Researcher: The target is a diverged CheY-domain-containing protein from Clostridium: MSALVIGGDKLGKIKDELERRGFNKIEHISGRKSRDRKIRISNKAERADMVLVLTDFINHGVVTNLKNNVSNPNVIFSKKAWAFIEKALDGFTNTQIDSYF

The starting antibody Fv is: VH: EVQLVESGGGLVQPGGSLRLSCAASGFTISPLYMNWVRQAPGKGLEWVGEILDKSKRYTTHYAESVKGRFTISRDDSKNSLYLQMNSLKTEDTAVYYCARLGNWVSGNHPELYNKAPWGQGTTVTVSS VL: DIVMTQTPLSLSVTPGQPASISCKSSQSLDLGNTTIELNWVLQKPGQSPQRLIYEVSNRDSGVPDRFSGSGSGTDFTLKISRVEAEDVGVYYCMQEDYGPTFGQGTKLEIK

Modelled complex:
């Protein structure tokens, strides 16, 4: 499974947690570099198994473009605090379990 | 063995329509993104379009040169990919390949990760 | 759209000598800590295309280790350390991150 994280400066422990949850391809686009590349970011977001958007540190135009132009059902918006991230990841994992059954 | 076989090519007049098929064997296409690529006589490869898997709601994307005229579909129960071509132009004359271009796979299918098969191609000629 | 530009467009090589093919993208394929979906495809005479290299530098199964890929940003290279007669054909780079696009191709011939 592939994950794309958008926002924040560094993945930090998000990378380790995604690896633990079975993501073998983990990509990161920092929130500061994303503002001029909205269309290219949306193309990446379309193809990932899961997209985690950290809303605290992302250009609002990127957020709007993702919401309006990406059909991937697994784009998840979360605050950067760990409790919100963990809840978002738990929600995705439960959806994947239901898809298998 | 892993194989893609295209069919349905032929001679058609400008403005006509044609439907291409691609049958996969030796692997399942259901967890994969699938593509059409074409090659005009004596020219290079040109991407035509893609269709994503069920988890991405079978979303399609097309090259600008064919958008609005071509429609990609798939039938996972028949392990098959299709290209409906309408309003054909002489510049659509090419060999058409179906292919898996990337490595993305839905779910747990490690046996499919590094398989990027191409078919043998089917020839479409658009001529008066 | 991202344009992929290959140089040279034609290459004639003595068997056993190295070959190098350049591919430049019109925009950086590097978005930071993302995988760069830059591939190399070979079409041998009279055959269908086949992928050689994926994600810049990874060889597909069955591809000899004399083939290597490298690069980042806008600049990518395919190298063949010792060209053999079976390596003749047209080599294409392609990116698939932003709607797949192919380079024009580089024809490799034996001198």
């Amino acid at each position: 499974m592939s994950a794309l994280v958008i926002g924040g400066d560094k993945l930090g422990k998000i990378k380790d947690e995604l690896e633990r949850r079975g993501f073998n391809k983990i990509e990161h686009i920092s929130g500061r570099k994303s503002r001029d590349r909205k269309i290219r970011i949306s193309n990446k977001a379309e193809r990932a198994d899961m997209v985690l958007v950290l809303t605290d540190f992302i250009n609002h135009g990127v957020v709007t473009n993702l919401k309006n132009n990406v059909s991937n059902p697994n784009v998840i918006f979360s605050k950067k605090a760990w409790a919100f991230i963990e809840k978002a990841l738990d929600g995705f994992t439960n959806t994947q379990i239901d898809s298998y059954f | 063995e892993v194989q893609l076989v295209e069919s349905g090519g032929g001679l058609v007049q400008p403005g006509g329509s044609l439907r291409l098929s691609c049958a996969a064997s030796g692997f399942t296409i259901s967890p994969l993104y699938m593509n059409w690529v074409r090659q005009a006589p004596g020219k290079g490869l040109e991407w035509v379009g893609e269709i994503l898997d069920k988890s991405k709601r079978y979303t399609t994307h097309y090259a600008e040169s064919v958008k609005g005229r071509f429609t990609i579909s798939r039938d996972d129960s028949k392990n098959s990919l299709y290209l409906q071509m309408n309003s054909l132009k002489t510049e659509d004359t090419a060999v058409y390949y179906c292919a898996r271009l990337g490595n993305w796979v839905s779910g747990n299918h490690p046996e499919l990760y590094n398989k990027a098969p191409w078919g043998q191609g089917t020839t479409v000629t658009v001529s008066s | 759209d991202i344009v992929m530009t290959q140089t040279p467009l034609s290459l004639s090589v003595t068997p056993g000598q190295p070959a190098s093919i350049s591919c430049k993208s019109s925009q950086s394929l590097d978005l930071g800590n993302t995988t760069i979906e830059l591939n190399w495809v070979l079409q041998k005479p009279g055959q269908s295309p086949q992928r050689l290299i994926y994600e810049v530098s990874n060889r597909d199964s069955g591809v000899p280790d004399r083939f290597s890929g490298s690069g980042s940003g806008t600049d990518f290279t395919l190298k063949i350390s010792r060209v053999e007669a079976e390596d003749v054909g047209v080599y294409y780079c392609m990116q698939e991150d932003y709607g797949p696009t192919f380079g024009q191709g580089t024809k490799l011939e034996i001198k």

Modeller: All structures and binding effects here are computed predictions, not measurements.

Researcher: The first round pairs H:p.Lys115Ile with L:p.Tyr98Phe, where H: and L: mark the binder's heavy and light chains, each numbered sequentially. H:Lys115 in CDR-H3 has no stable target contact, while L:Tyr98 in CDR-L3 rests against target Arg40. Does the pair make the binder less effective?

Modeller: No, it is predicted to be equally effective, so the parent sequence stays. H:Ile115 finds no lasting partner either, and L:Phe98 still meets target Arg40, probably because the ring supplies that contact.

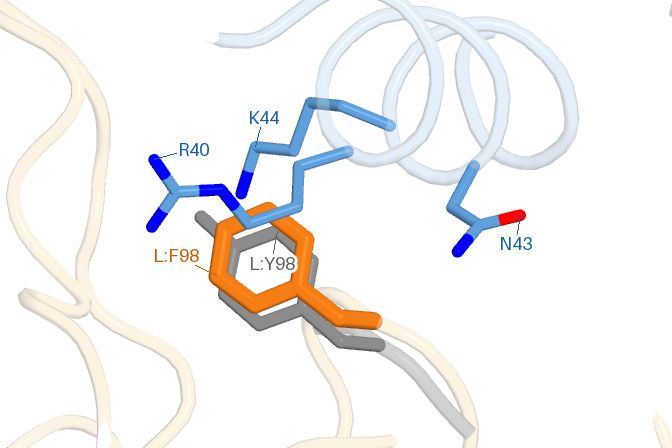
L:p.Tyr98Phe, with the old side chain in gray, the new one in orange, and target Arg40, Asn43 and Lys44 in blue. The close-ups each come from a single predicted structure, whose polar contacts are dashed; the discussion ignores those that don't recur across predictions.

Researcher: L:Leu31 in CDR-L1 nestles among target Ile29, Arg37 and Arg40. For binding, is L:p.Leu31His an upgrade or a downgrade?

Modeller: A predicted downgrade, so leucine stays. No reliable binding pose emerges. Histidine may be too polar for a patch formed by isoleucine and the hydrocarbon stems of arginines.

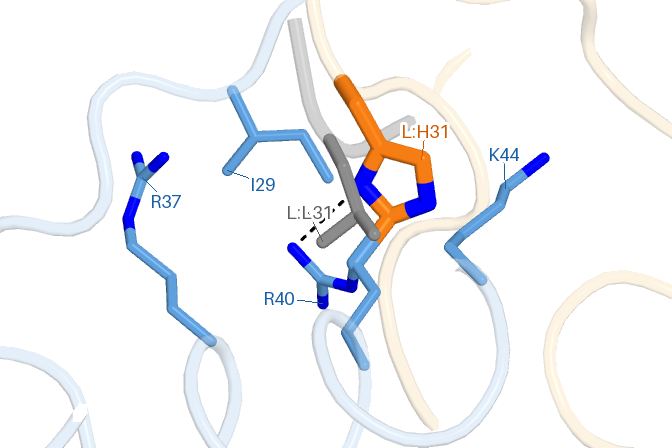
L:p.Leu31His beside target Ile29, Arg37, Arg40 and Lys44.

Researcher: H:Ser55 in CDR-H2 only grazes target Pro73. If we make H:p.Ser55Thr, do we lose affinity?

Modeller: No, predicted affinity is kept, and the parent sequence stands. Threonine grazes the same proline, and elsewhere L:Leu31 picks up target Lys44. The added methyl group seems too peripheral to matter.

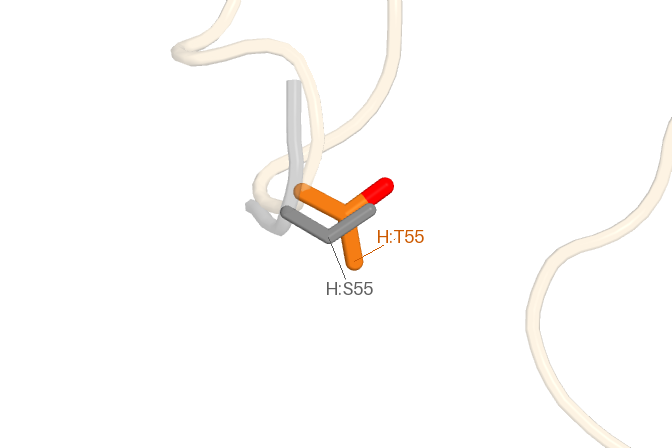
H:p.Ser55Thr, with no target residue near enough to draw.

Researcher: H:Glu111 in CDR-H3 makes no persistent contact with the target. Does H:p.Glu111Tyr render the binder less effective?

Modeller: No, it is modelled as equally effective and is not adopted. Tyrosine also fails to engage, which probably explains why trading a charge for a ring matters so little.

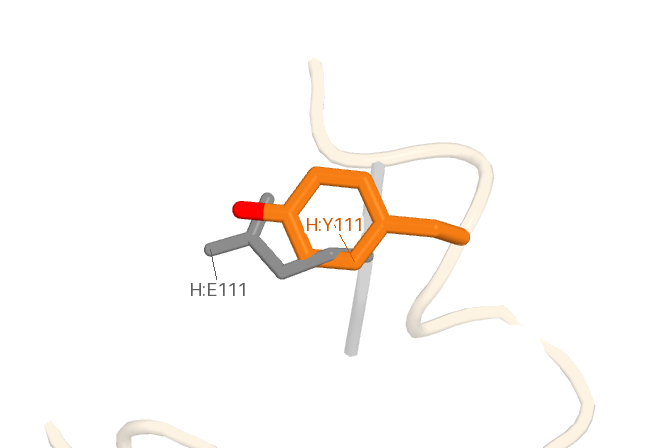
H:p.Glu111Tyr, with no target residue within drawing distance.

Researcher: L:Leu31 lies against target Ile29, Arg37 and Arg40, and L:Asp97 in CDR-L3 forms a salt bridge with target Lys44. Is L:p.Leu31Tyr with L:p.Asp97Glu an upgrade or a downgrade?

Modeller: A downgrade in predicted binding, and neither is carried forward from this round. The variant cannot be placed with confidence. The larger ring or the longer acid might disturb the fit, but their effects cannot be separated.

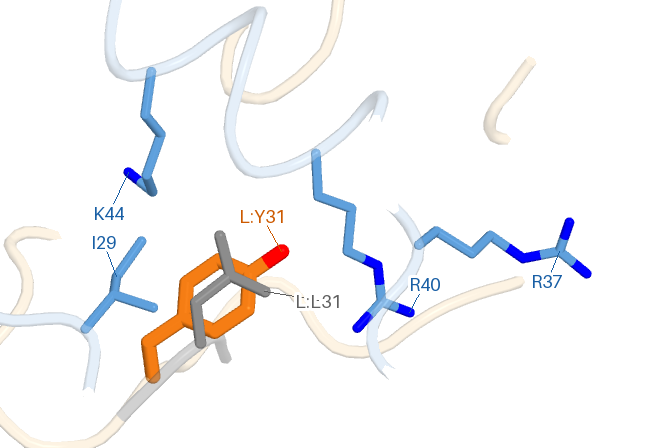
L:p.Leu31Tyr with target Ile29, Arg37, Arg40 and Lys44.

Researcher: H:Lys56 in CDR-H2 hydrogen-bonds to the backbone of target Ala48 and leans on target Asn72, both in loops. Does H:p.Lys56Ser cost us affinity?

Modeller: Yes, predicted affinity falls sharply, so lysine stays. There is no dependable pose to inspect, but serine is probably too short to reach those loops, and it lacks the positive charge that suits a backbone carbonyl.

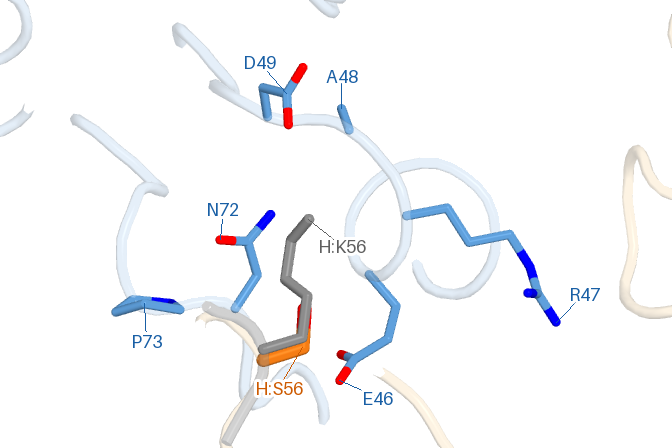
H:p.Lys56Ser overlaid on the earlier design's pose, with target Glu46, Arg47, Ala48, Asp49, Asn72 and Pro73.

Researcher: This round takes L:p.Tyr98Phe alone, where tyrosine rests on target Arg40. Is the binder less effective?

Modeller: No, it is expected to bind equally well, and the parent sequence keeps tyrosine. Phenylalanine preserves the contact, suggesting that the hydroxyl is dispensable in this setting.

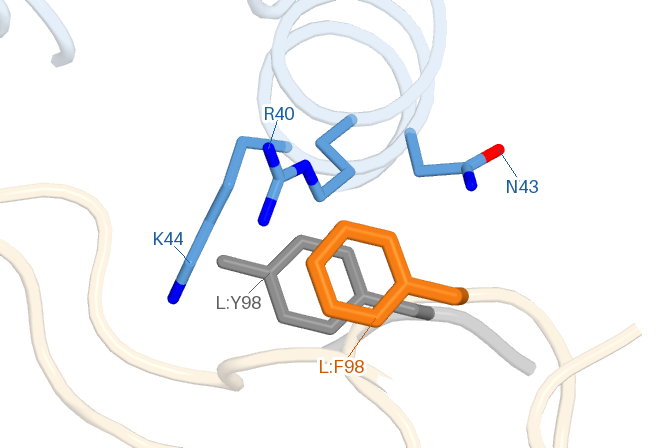
L:p.Tyr98Phe near target Arg40, Asn43 and Lys44.

Researcher: H:Leu52 in CDR-H2 brushes target Glu46 and Arg47, while L:Glu37 in CDR-L1 forms a salt bridge with target Lys25. Is H:p.Leu52Arg with L:p.Glu37Asp an upgrade or a downgrade?

Modeller: A large predicted downgrade, so both are dropped. The pose is uncertain. The new arginine might be repelled by target Arg47, or the shorter acid might miss target Lys25, but neither change can be singled out.

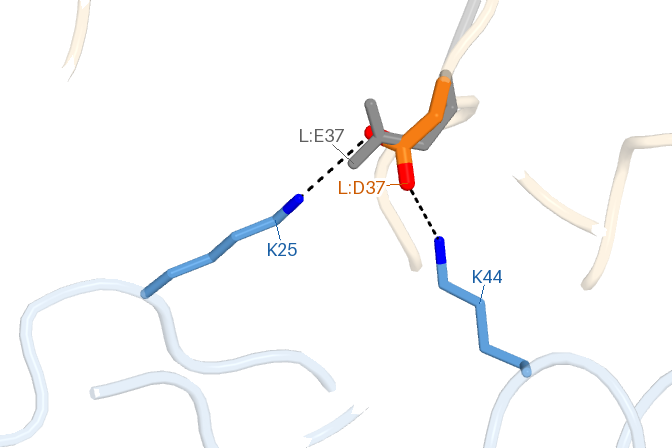
L:p.Glu37Asp with target Lys25 and Lys44.

Researcher: H:Tyr33 in CDR-H1 lies against target Arg47, in a helix, and hydrogen-bonds to its backbone. If we make H:p.Tyr33Phe, do we lose affinity?

Modeller: No, we are predicted to gain it, and this becomes the parent sequence. The ring keeps its contact without the hydrogen bond. H:Lys56 now presses against target Glu46 and Arg47, and the backbone of L:Glu96 hydrogen-bonds to target Asn43. Removing the hydroxyl may let the surrounding interface settle more snugly.

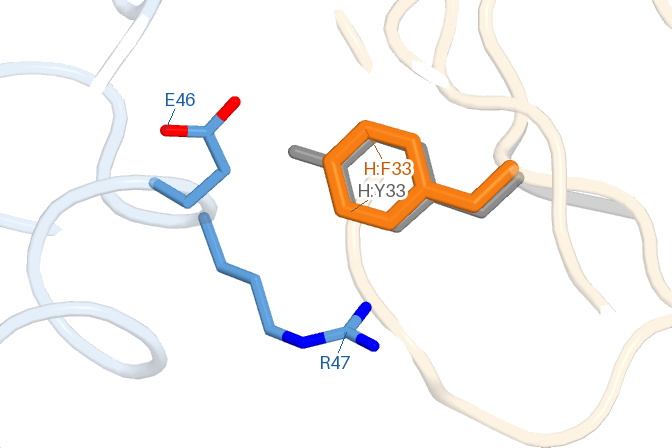
H:p.Tyr33Phe beside target Glu46 and Arg47.

Researcher: L:Thr34 in CDR-L1 sits against Glu27 and Ile29 on a target strand. Does L:p.Thr34His make the binder less effective?

Modeller: Yes, far less effective by prediction, so threonine stays. Histidine hydrogen-bonds to target Glu27 and touches both it and target Lys44, but leaves target Ile29. Elsewhere, H:Lys56 gains packing with target Ala48, and L:Asp97 with target Lys44. These contacts do not readily explain so large a loss, though a compact residue beside target Ile29 may matter.

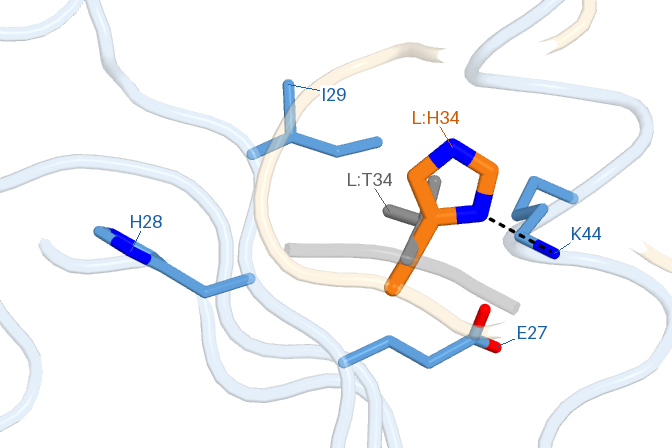
L:p.Thr34His with target Glu27, His28, Ile29 and Lys44.

Researcher: L:Leu31 now touches target Ile29, Arg37, Arg40 and Lys44, and L:Glu55 in CDR-L2 has a salt bridge to target Lys25. Is L:p.Leu31Tyr with L:p.Glu55Asp an upgrade or a downgrade?

Modeller: A predicted upgrade, and both enter the parent sequence. L:Tyr31 lies against target Ile29 and Arg40, while L:Asp55 has no steady partner. H:Trp104 gains contact with target Lys25, and H:Lys56 trades target Glu46 for Ala48. A backbone hydrogen bond to target Arg40 passes from L:Ser28 to L:Leu29.

Neither change earns the credit alone. Since tyrosine can fit here, the fifth round's loss may reflect L:p.Asp97Glu, although the parent sequence also differs.

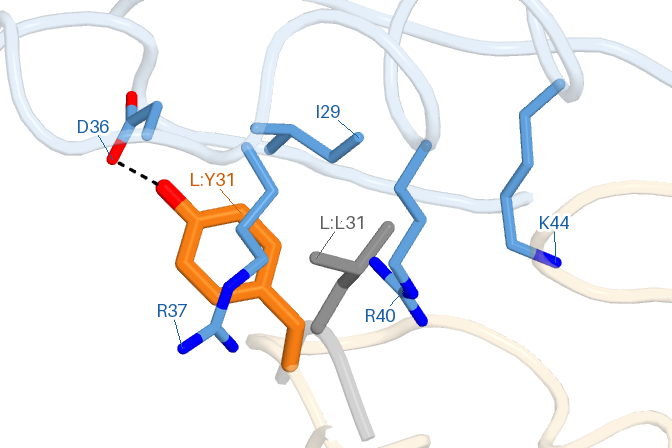
L:p.Leu31Tyr among target Ile29, Asp36, Arg37, Arg40 and Lys44.

Researcher: L:Gly32 in CDR-L1 makes only glancing contact with target His28. Do we lose affinity with L:p.Gly32Glu?

Modeller: No, computed affinity rises, and the change joins the parent sequence. Glutamate lies along target Ile29 and hydrogen-bonds to the backbone and side chain of target Ser30. The backbones of L:Ser28 and L:Asp30 gain hydrogen bonds to target Arg37, and L:Asn33 meets target His28. The new side chain probably anchors CDR-L1 to a target loop that glycine cannot reach.

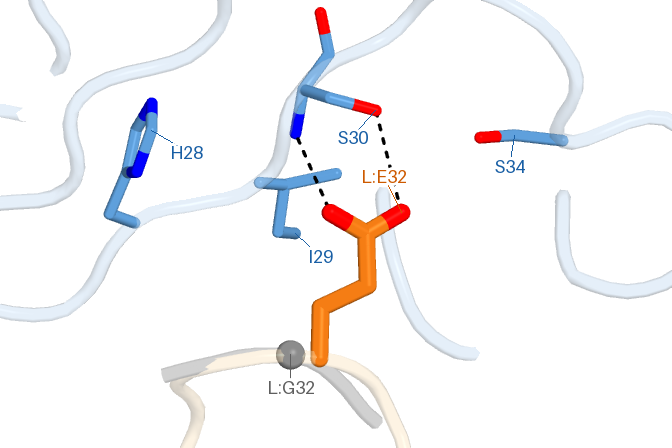
L:p.Gly32Glu beside target His28, Ile29, Ser30 and Ser34.

Researcher: H:Tyr113 in CDR-H3 hydrogen-bonds to target Asn24, and the salt bridge from L:Glu37 now goes to target Lys44. Do H:p.Tyr113Leu and L:p.Glu37Leu together render the binder less effective?

Modeller: Yes, much less effective in the predictions, so neither is kept. H:Leu113 has no lasting contact, and L:Leu37 merely skims target Lys44. Among other shifts, H:Thr59 gains target Ser71, while H:Trp104 loses target Lys25 and L:Thr34 loses a hydrogen bond to target Arg40. Leucine can replace neither original polar interaction, a likely cause, though each change's share is unknown.

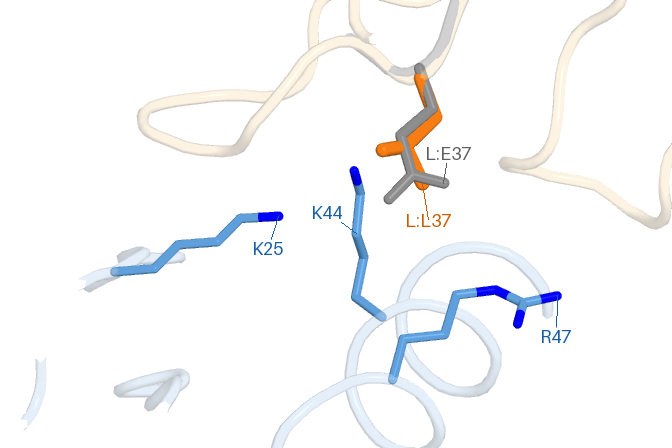
L:p.Glu37Leu with target Lys25, Lys44 and Arg47.

Researcher: L:Glu32 touches target Ile29 and hydrogen-bonds to target Ser30. Is L:p.Glu32Asp an upgrade or a downgrade?

Modeller: A downgrade in modelled binding, so glutamate stays. Aspartate keeps target Ile29 and forms a salt bridge with target Arg37, but lets go of target Ser30. The backbone bonds from L:Ser28 and L:Asp30 to target Arg37 disappear, and H:Trp104 swaps target Lys25 for Ala48. With the charge unchanged, reach appears to be what counts.

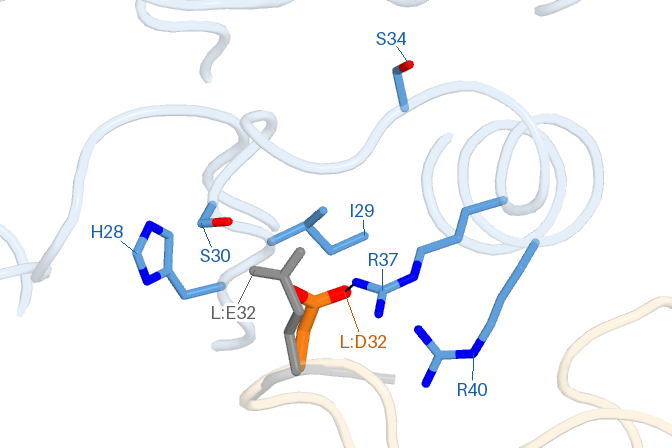
L:p.Glu32Asp among target His28, Ile29, Ser30, Ser34, Arg37 and Arg40.

Researcher: L:Glu37 pairs with target Lys44. L:Asp97 sits against target Arg40 in a salt bridge, and its backbone hydrogen-bonds to target Asn43. If we make L:p.Glu37Arg and L:p.Asp97Ser, do we lose affinity?

Modeller: Yes, expected affinity drops steeply, and the parent sequence stands. L:Arg37 only brushes target Glu27, and L:Ser97 scarcely reaches target Asn43. Other contacts shift too, with L:Ser28 and L:Leu29 losing backbone hydrogen bonds. Removing both acids and adding a positive charge probably suits this basic helix poorly, but the changes are not isolated.

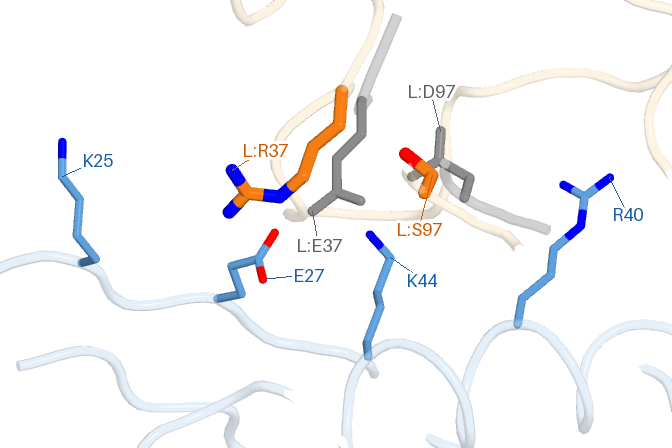
L:p.Asp97Ser and L:p.Glu37Arg with target Lys25, Glu27, Arg40 and Lys44.

Researcher: Which design is best overall?

Modeller: The one carrying H:p.Tyr33Phe, L:p.Leu31Tyr, L:p.Gly32Glu and L:p.Glu55Asp. It has a confidently modelled interface and is predicted to bind far better than the starting design.

Its sequence is: VH: EVQLVESGGGLVQPGGSLRLSCAASGFTISPLFMNWVRQAPGKGLEWVGEILDKSKRYTTHYAESVKGRFTISRDDSKNSLYLQMNSLKTEDTAVYYCARLGNWVSGNHPELYNKAPWGQGTTVTVSS VL: DIVMTQTPLSLSVTPGQPASISCKSSQSLDYENTTIELNWVLQKPGQSPQRLIYDVSNRDSGVPDRFSGSGSGTDFTLKISRVEAEDVGVYYCMQEDYGPTFGQGTKLEIK

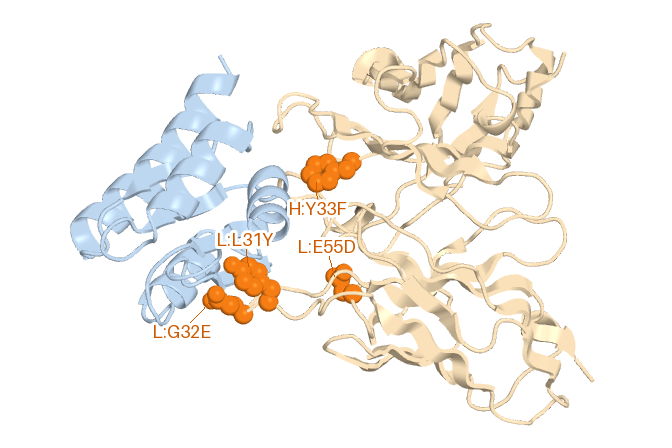
The whole final complex, with the target in pale blue, the binder in pale orange, and side chains that differ from the start as orange spheres.

Researcher: What does this target want from a binder?

Modeller: Along the target's stretch from Glu27 to Ser30, the predictions favor a closely fitted CDR-L1, with compact L:Thr34, backbone pairing between L:Asn33 and target His28, and L:Glu32 long enough to reach target Ser30. Beside target Ile29 and Arg40, they favor a broad nonpolar surface, as on L:Tyr31, whose benefit appears only together with L:Asp55. Acids are preferred opposite the basic helix, with L:Glu37 facing target Lys44 and L:Asp97 facing target Arg40, though that evidence comes from paired changes.

Around target Arg47, the favored design offers the rings of H:Phe33 and H:Trp104 and a salt bridge from H:Glu50, the latter two positions untested. Long, positive H:Lys56 reaches target Asn72 and pairs with target Asp49.

The predictions argue against histidine at L:31 or L:34, shortening H:Lys56 or L:Glu32, and combinations that disturb the acids at L:37 and L:97. Changes at the fringe, such as H:55, H:111 and H:115, make little predicted difference.